The starting design is a 92-residue helical minibinder that sits against the N-terminal stretch and a nearby loop of its target, an HTH gntR-type domain-containing protein.

Target sequence: MSFDFLPDKPIYQQLIDRITGDLIRGALQPGEKLPSVREYAVEAGVNANTMQRVYKELEGMGITETKRGQGTFVTENAERLGQLREEKKAQLIDDFIRNIEALGFTEEEIAESMTRRRQP

Starting design: GEAEIIEEIRRFMRRIVREFGSFRSDDDLMRVVERFFERMERRARREGLRRLARIARKMKEYFGDFNPENIRRVMLRGVQAPNFAAFVHAFD

Structure prediction before any mutation:
């Protein structure tokens, strides 16, 4: 299955976001084996160098570990995974705030709209 | 100007879609794509179109990440967009 990538973000970053998103929502479990670089590159429709960069960055972020002869696995470090969840949430909030401020909305104004949206 | 560069990009993508099977190797295809967007970036920068130059660089990076089998499919989708100029500006 090939992925549909958005134009406004580097493809390697979108792949990192997809993999980390799968981990945060539970579709990818701690200790789980990832596909090989070659297998995943084919699935995603990207070249091998791009997927190699993705795997290297995931490992540098401490969320995957490569076991020689066995492949690449999601870390079992619960503290790091909890940190990842909070980092992604903060990033999304920052991106959202920047976007609404670029249009002249205030955080207070948006907060009111979000409160109203949640009311039954 | 900007309209001429956007039309040049459209013609290039249409050519890649039409001539996909004519490339000698996957590396040749990827090199042609890379060089084209580098040329568009330089042209846009020379014409003082800084935003369009940034867009061309982003398009180079975007298409440069695909494997060869997907270049034709993705470029075809781009040229079929209802408003090609809007498609190009989405890379900003």
């Amino acid at each position: 299955m090939s992925f549909d990538f958005l134009p406004d973000k580097p493809i390697y970053q979108q792949l990192i976001d997809r993999i980390t998103g799968d981990l945060i929502r539970g579709a990818l479990q701690p200790g789980e084996k990832l596909p090989s670089v070659r297998e995943y590159a084919v699935e995603a429709g990207v070249n091998a160098n791009t997927m190699q960069r993705v795997y290297k960055e995931l490992e540098g972020m401490g969320i995957t570990e490569t076991k020689r002869g066995q492949g690449t696995f999601v870390t079992e470090n619960a503290e790091r995974l909890g940190q990842l969840r909070e980092e992604k949430k903060a990033q999304l909030i920052d991106d959202f705030i920047r976007n609404i401020e670029a249009l002249g909305f205030t955080e207070e104004e948006i907060a009111e709209s979000m409160t109203r949206r949640r009311q039954p | 100007g900007e309209a001429e560069i956007i039309e040049e990009i459209r013609r290039f993508m249409r050519r890649i879609v039409r001539e996909f099977g004519s490339f000698r190797s996957d590396d040749d295809l990827m090199r042609v794509v890379e060089r084209f967007f580098e040329r568009m970036e330089r042209r846009a920068r020379r014409e003082g179109l800084r935003r369009l130059a940034r867009i061309a660089r982003k398009m180079k990076e975007y298409f440069g990440d695909f494997n060869p089998e997907n270049i034709r499919r993705v470029m075809l989708r781009g040229v079929q967009a209802p408003n090609f100029a809007a498609f190009v500006h989405a890379f900003d």

Binder residues 64 to 67, where helix 3 runs into a loop, form backbone hydrogen bonds with target G45 and N47. The binder's Y62, F66 and F91 together cover a nonpolar patch formed by target F5, P7 and I11. Every structure and outcome here reflects a computed view of the interface, and none is a laboratory measurement. Each design is compared with the working design, the best so far, and all substitutions are in the binder.

Q: What does N67S do in the loop after helix 3?

A: The prediction comes out about level, so N67 stays. Serine keeps the backbone hydrogen bond to target G45 and trades close packing there for another hydrogen bond, apparently an even exchange.

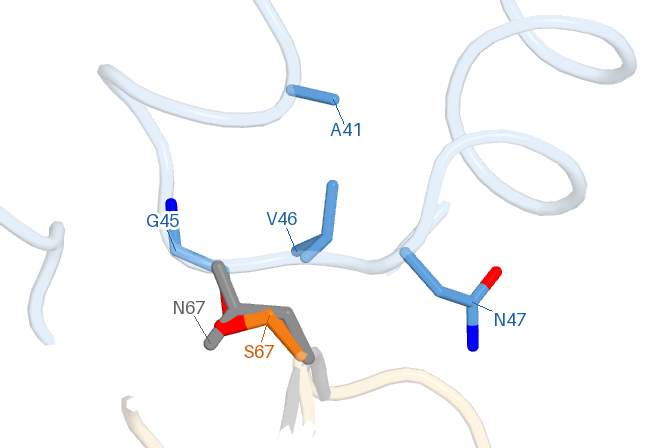
N67S beside target G45, V46 and N47, with the old side chain gray, the new one orange and target residues blue. These views use one predicted model apiece and draw its polar contacts as dashes; the text follows the consensus of the predictions, so the two can differ.

Q: How does D65M fare at the end of helix 3?

A: It comes out far behind in the prediction. Aspartate lies against target I11 and T50 and hydrogen-bonds to T50, whereas the methionine design cannot be placed reliably. The longer side chain may not fit where the backbones approach so closely.

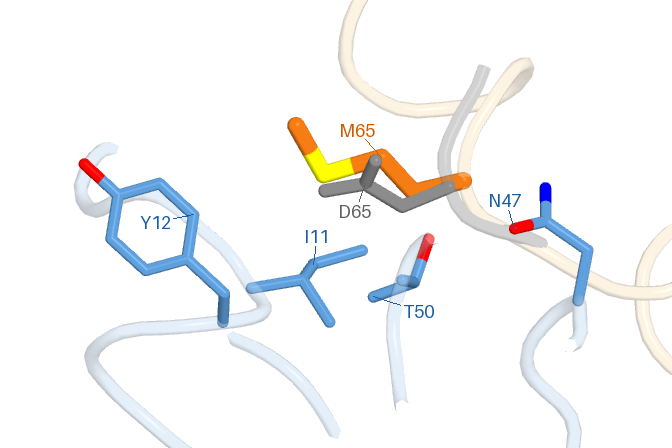
D65M with target I11, Y12, N47 and T50.

Q: What happens with F91W in helix 5?

A: This design falls behind. Phenylalanine rests on target P7, a common pairing of an aromatic ring with proline. Tryptophan is aromatic too, but leaves the binder's position uncertain, perhaps because of its bulk.

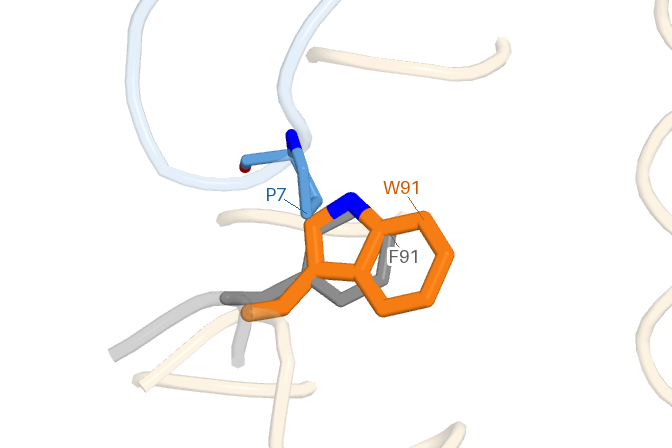
F91W beside target P7.

Q: And F91L?

A: The prediction puts it far behind. With the ring that met target P7 gone, no dependable arrangement emerges, which suggests that being nonpolar is not enough here.

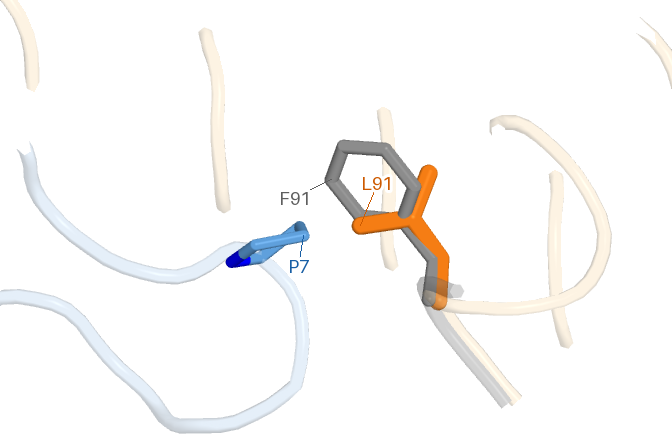
F91L beside target P7.

Q: What about A90M, one position earlier?

A: It finishes about even and is not kept. Alanine only grazes target P7 and D8. Methionine makes fuller contact with P7, but binder N67 loses its contact with target V46.

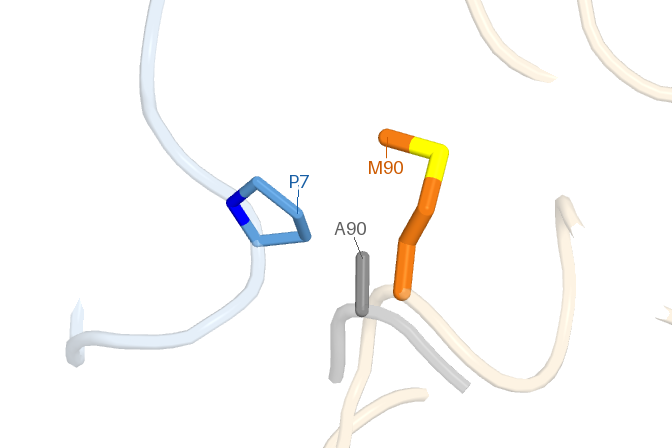
A90M near target P7.

Q: How does F91E+D92N compare?

A: The pair comes out far behind. Binder F91 meets target P7 and the terminal D92 brushes target D8, but the new design has no reliable placement. Losing the ring is a plausible cause, although neither substitution is tested alone.

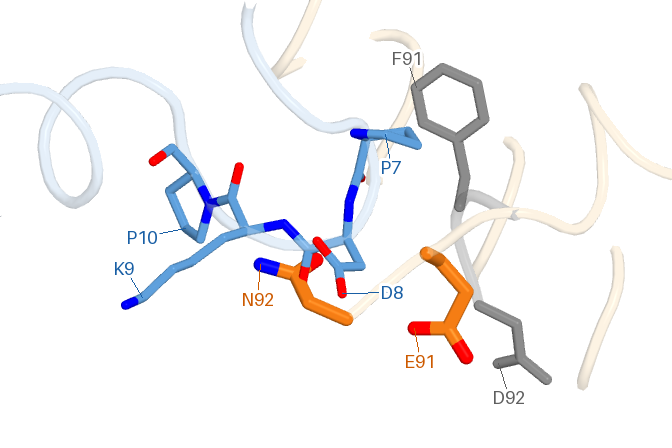
F91E+D92N laid onto the earlier design's pose, with target P7, D8, K9 and P10.

Q: What does D65A do?

A: It comes out ahead in the prediction and becomes the working design. Alanine gives up the side-chain hydrogen bond to target T50 but still nestles against target I11 and T50, and its backbone now bonds to T50 as well as target N47. A small, uncharged residue probably suits this close approach.

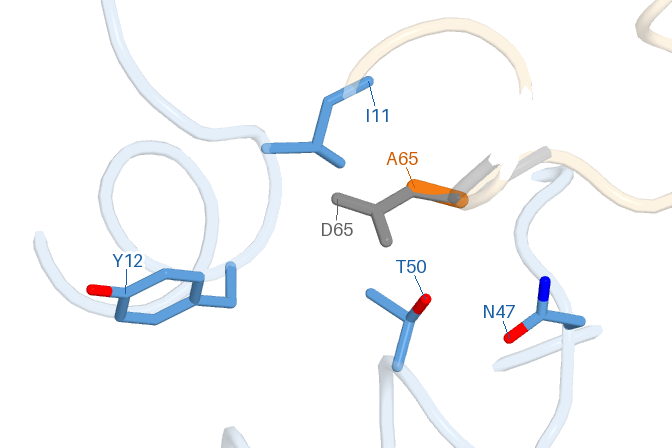
D65A with target I11, Y12, N47 and T50.

Q: What follows from N70R in helix 4?

A: The prediction hardly moves, and N70 stays. Asparagine hydrogen-bonds to the backbone of target G45, while arginine also reaches the backbone of target F3 and A44 and leans on F5. Losses elsewhere may offset this: binder Y62, N67 and R77 give up contacts with target F5, V46 and D4, respectively.

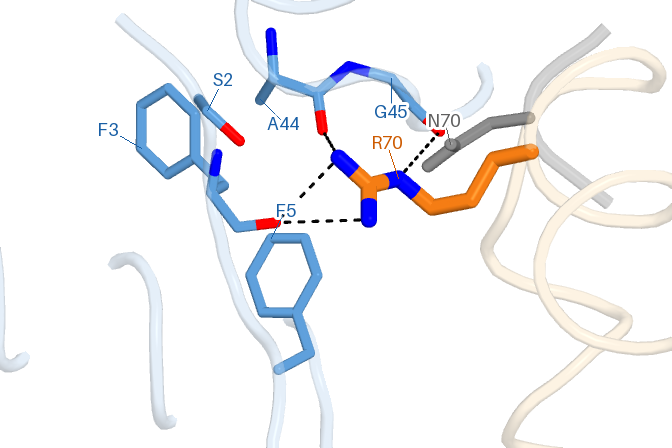
N70R among target F3, F5, A44 and G45.

Q: How does A65S fare?

A: It comes out level, so alanine remains. Serine makes the same contacts with target I11, N47 and T50, consistent with small size being what matters.

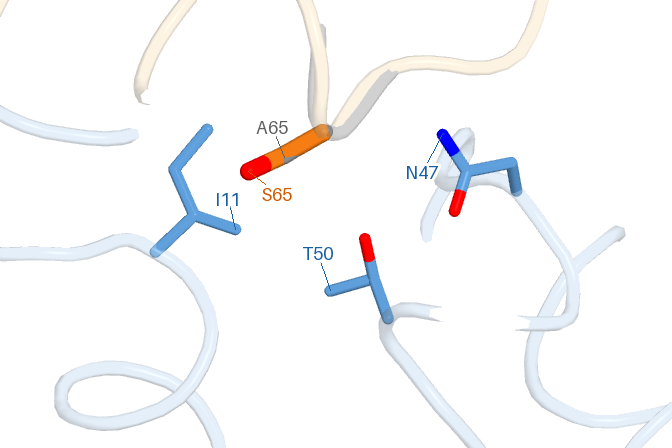
A65S with target I11, N47 and T50.

Q: What about Y62F in helix 3?

A: The design comes out behind. The ring still touches target F5, P7 and I11, but the hydrogen bond to the F5 backbone and the contact with target L6 disappear, and binder N67 parts from target V46. Tyrosine's hydroxyl likely helps hold the target's N-terminal stretch in place.

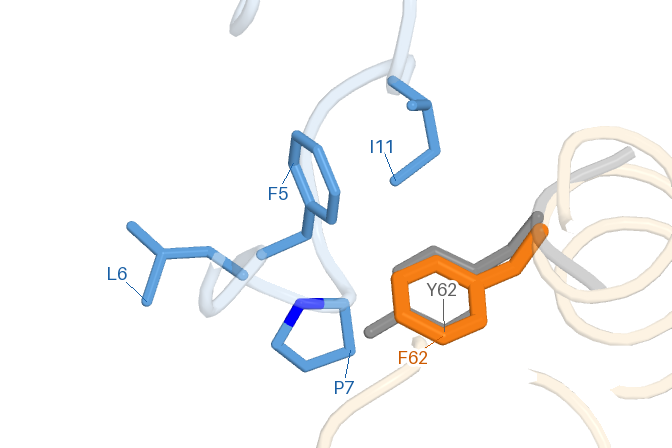
Y62F with target F5, L6, P7 and I11.

Q: What does E61R+A65D do to helix 3?

A: It lands far behind in the prediction. Position 61 has no lasting target contact with either side chain. Aspartate regains its hydrogen bond to target T50, while binder N67 loses target V46. Aspartate already trails alanine here, but the contacts do not explain so large a drop, and arginine's share is unknown.

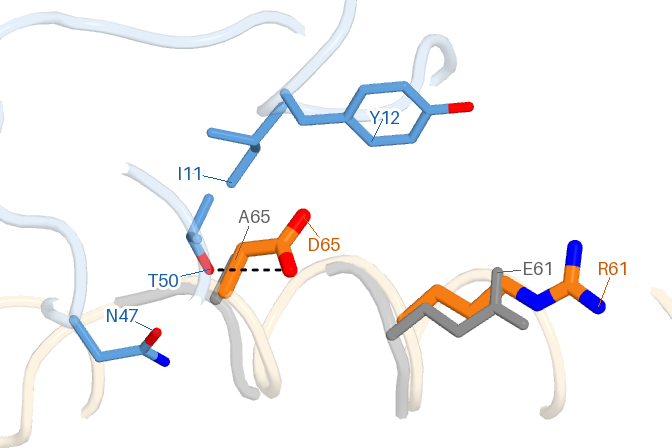
E61R+A65D with target I11, Y12, N47 and T50.

Q: And F66V+F91R?

A: This design also comes out far behind. It removes one ring from target F5 and I11 and another from target P7, and the binder can no longer be placed with confidence. Reduced cover of the nonpolar patch may be responsible, though the two effects cannot be separated.

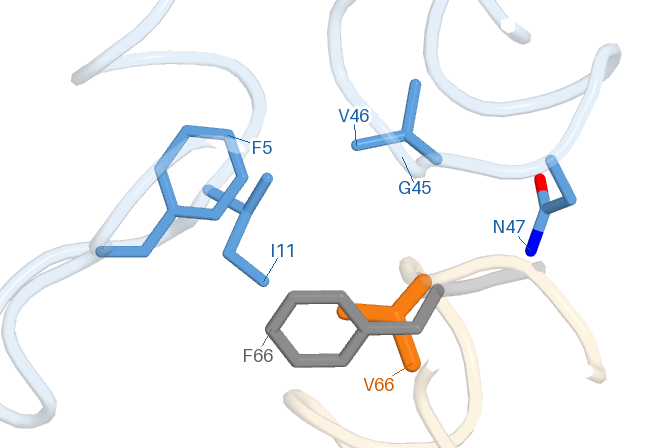
F66V with target F5, I11, G45, V46 and N47.

Q: How does Y62R+F91E turn out?

A: The prediction places it far behind. Arginine hydrogen-bonds to the backbone of target F5 and L6 and still meets P7, but lacks tyrosine's packing against target F5, L6 and I11. Glutamate only skims target P7. Charged side chains seem poor replacements for rings on this patch.

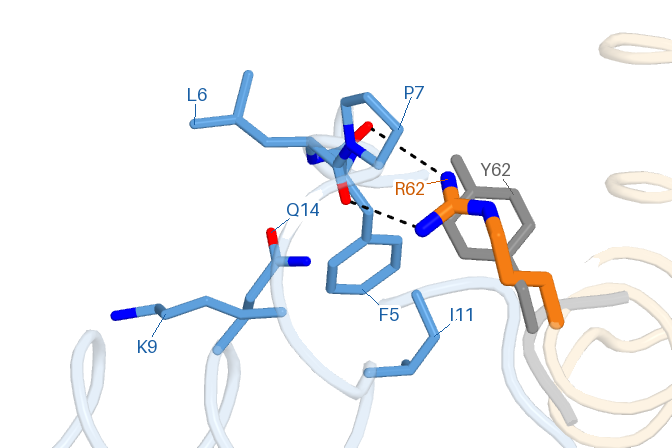
Y62R with target F5, L6, P7 and I11.

Q: What happens with M30Y+R77E, in helices 2 and 4?

A: The pair comes out ahead, and both join D65A in the working design. Tyrosine lightly touches target N47, where methionine has no steady contact. Glutamate gives up arginine's salt bridge to target D4, and binder Y62 stops resting against target F5. These contacts do not explain the gain, and neither substitution can be credited alone.

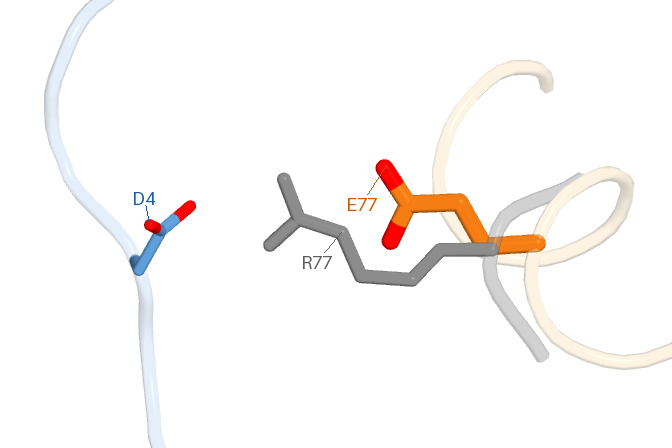
R77E with target D4.

Q: What does A90Y do?

A: It comes out behind in the prediction. In the working design alanine now sits against target P7, whereas tyrosine meets target M1 instead. The target's probably mobile chain end may be a poorer partner.

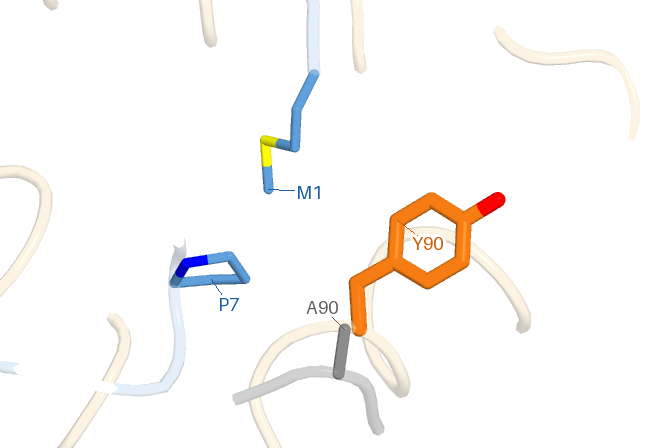
A90Y with target M1 and P7.

Q: How does F91L fare in this working design?

A: Once more it is far behind. This time leucine does reach target P7, but binder A65 loses its packing against target T50. A flat ring may seat the binder in a way leucine cannot.

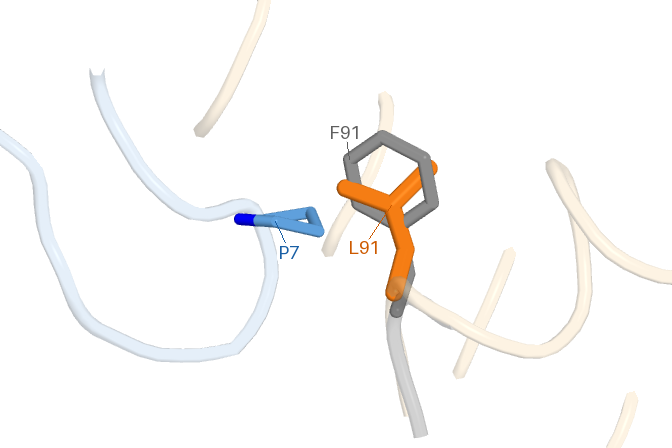
F91L next to target P7.

Q: And F91I?

A: Isoleucine comes out far behind too. It keeps contact with target P7, while binder Y62 loses its hydrogen bond to the backbone of target F5. Shape at position 91 again seems to matter beyond the immediate contact.

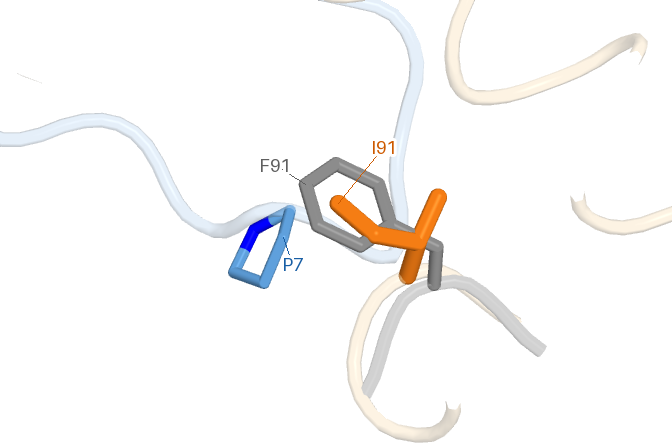
F91I next to target P7.

Q: What about A65H?

A: The prediction leaves it far behind. Histidine retains alanine's contacts and adds a hydrogen bond to target T50, while binder Y62 and R73 gain contacts with target F5 and D4. The contacts offer no explanation, but the result fits a preference for small residues here.

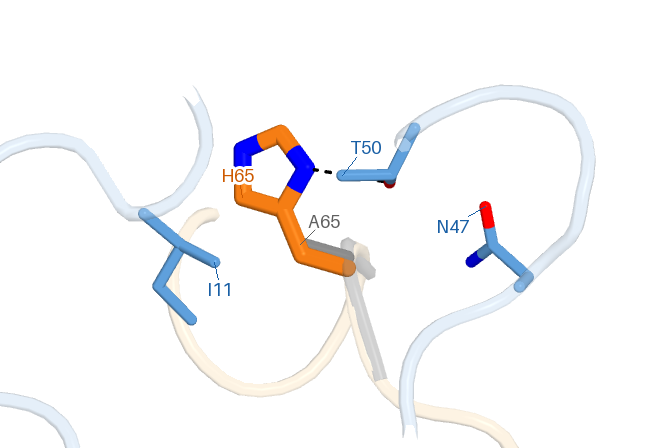
A65H with target I11, N47 and T50.

Q: What does F66L do in the loop after helix 3?

A: It comes out ahead in the prediction and is kept. Leucine preserves the contacts with target F5 and I11 and the backbone hydrogen bond to target N47. Binder Y62 settles back against target F5, binder R73 forms a salt bridge with target D4, and binder V74 meets target F3. The smaller nonpolar side chain may let the target's N-terminal stretch draw closer to helix 4.

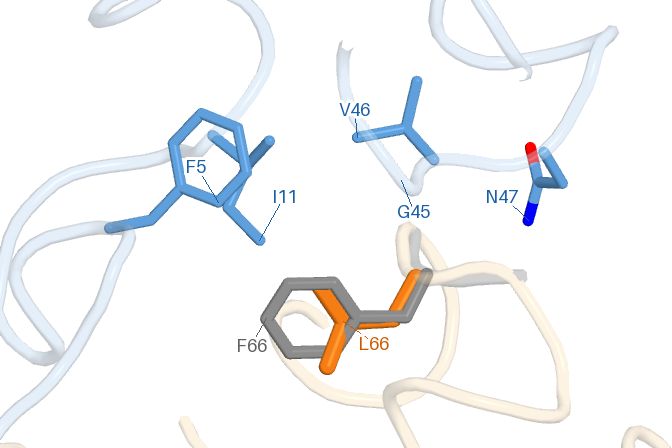
F66L with target F5, I11, G45, V46 and N47.

The best design overall is M30Y+D65A+F66L+R77E, which comes out far ahead of the start and has a confidently predicted interface.

Final design: GEAEIIEEIRRFMRRIVREFGSFRSDDDLYRVVERFFERMERRARREGLRRLARIARKMKEYFGALNPENIRRVMLEGVQAPNFAAFVHAFD

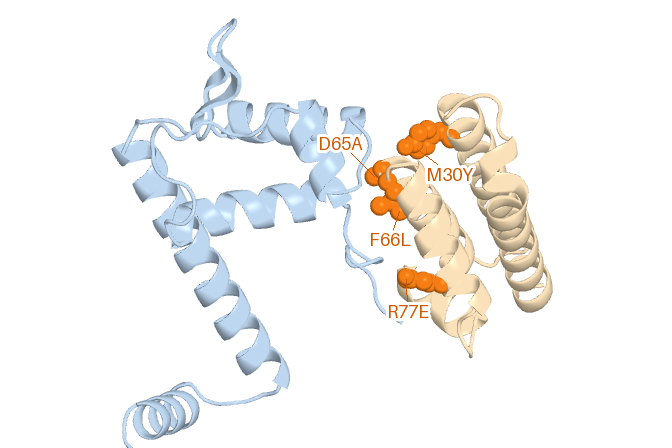
The whole final complex, with the target pale blue, the binder pale orange and the side chains of M30Y+D65A+F66L+R77E as orange spheres.

Against this target, the predictions favor a binder whose residues 64 to 67 hold their backbone close to target G45, N47 and T50. Position 65 does best small, as alanine or serine, and aspartate, methionine and histidine all do worse. On the patch around target F3, F5, P7 and I11, they favor tyrosine with its hydroxyl at binder position 62, leucine at 66 and phenylalanine at 91, where every replacement tried falls behind. Binder Y30 and E77 are supported only as a pair.

The predictions argue against replacing the rings at 62 and 91 with charged residues, and against tyrosine at 90. Extra hydrogen bonds from 67 or 70 bring no clear predicted gain, so a close nonpolar fit around the backbone pairing appears to count for more than added polar contacts.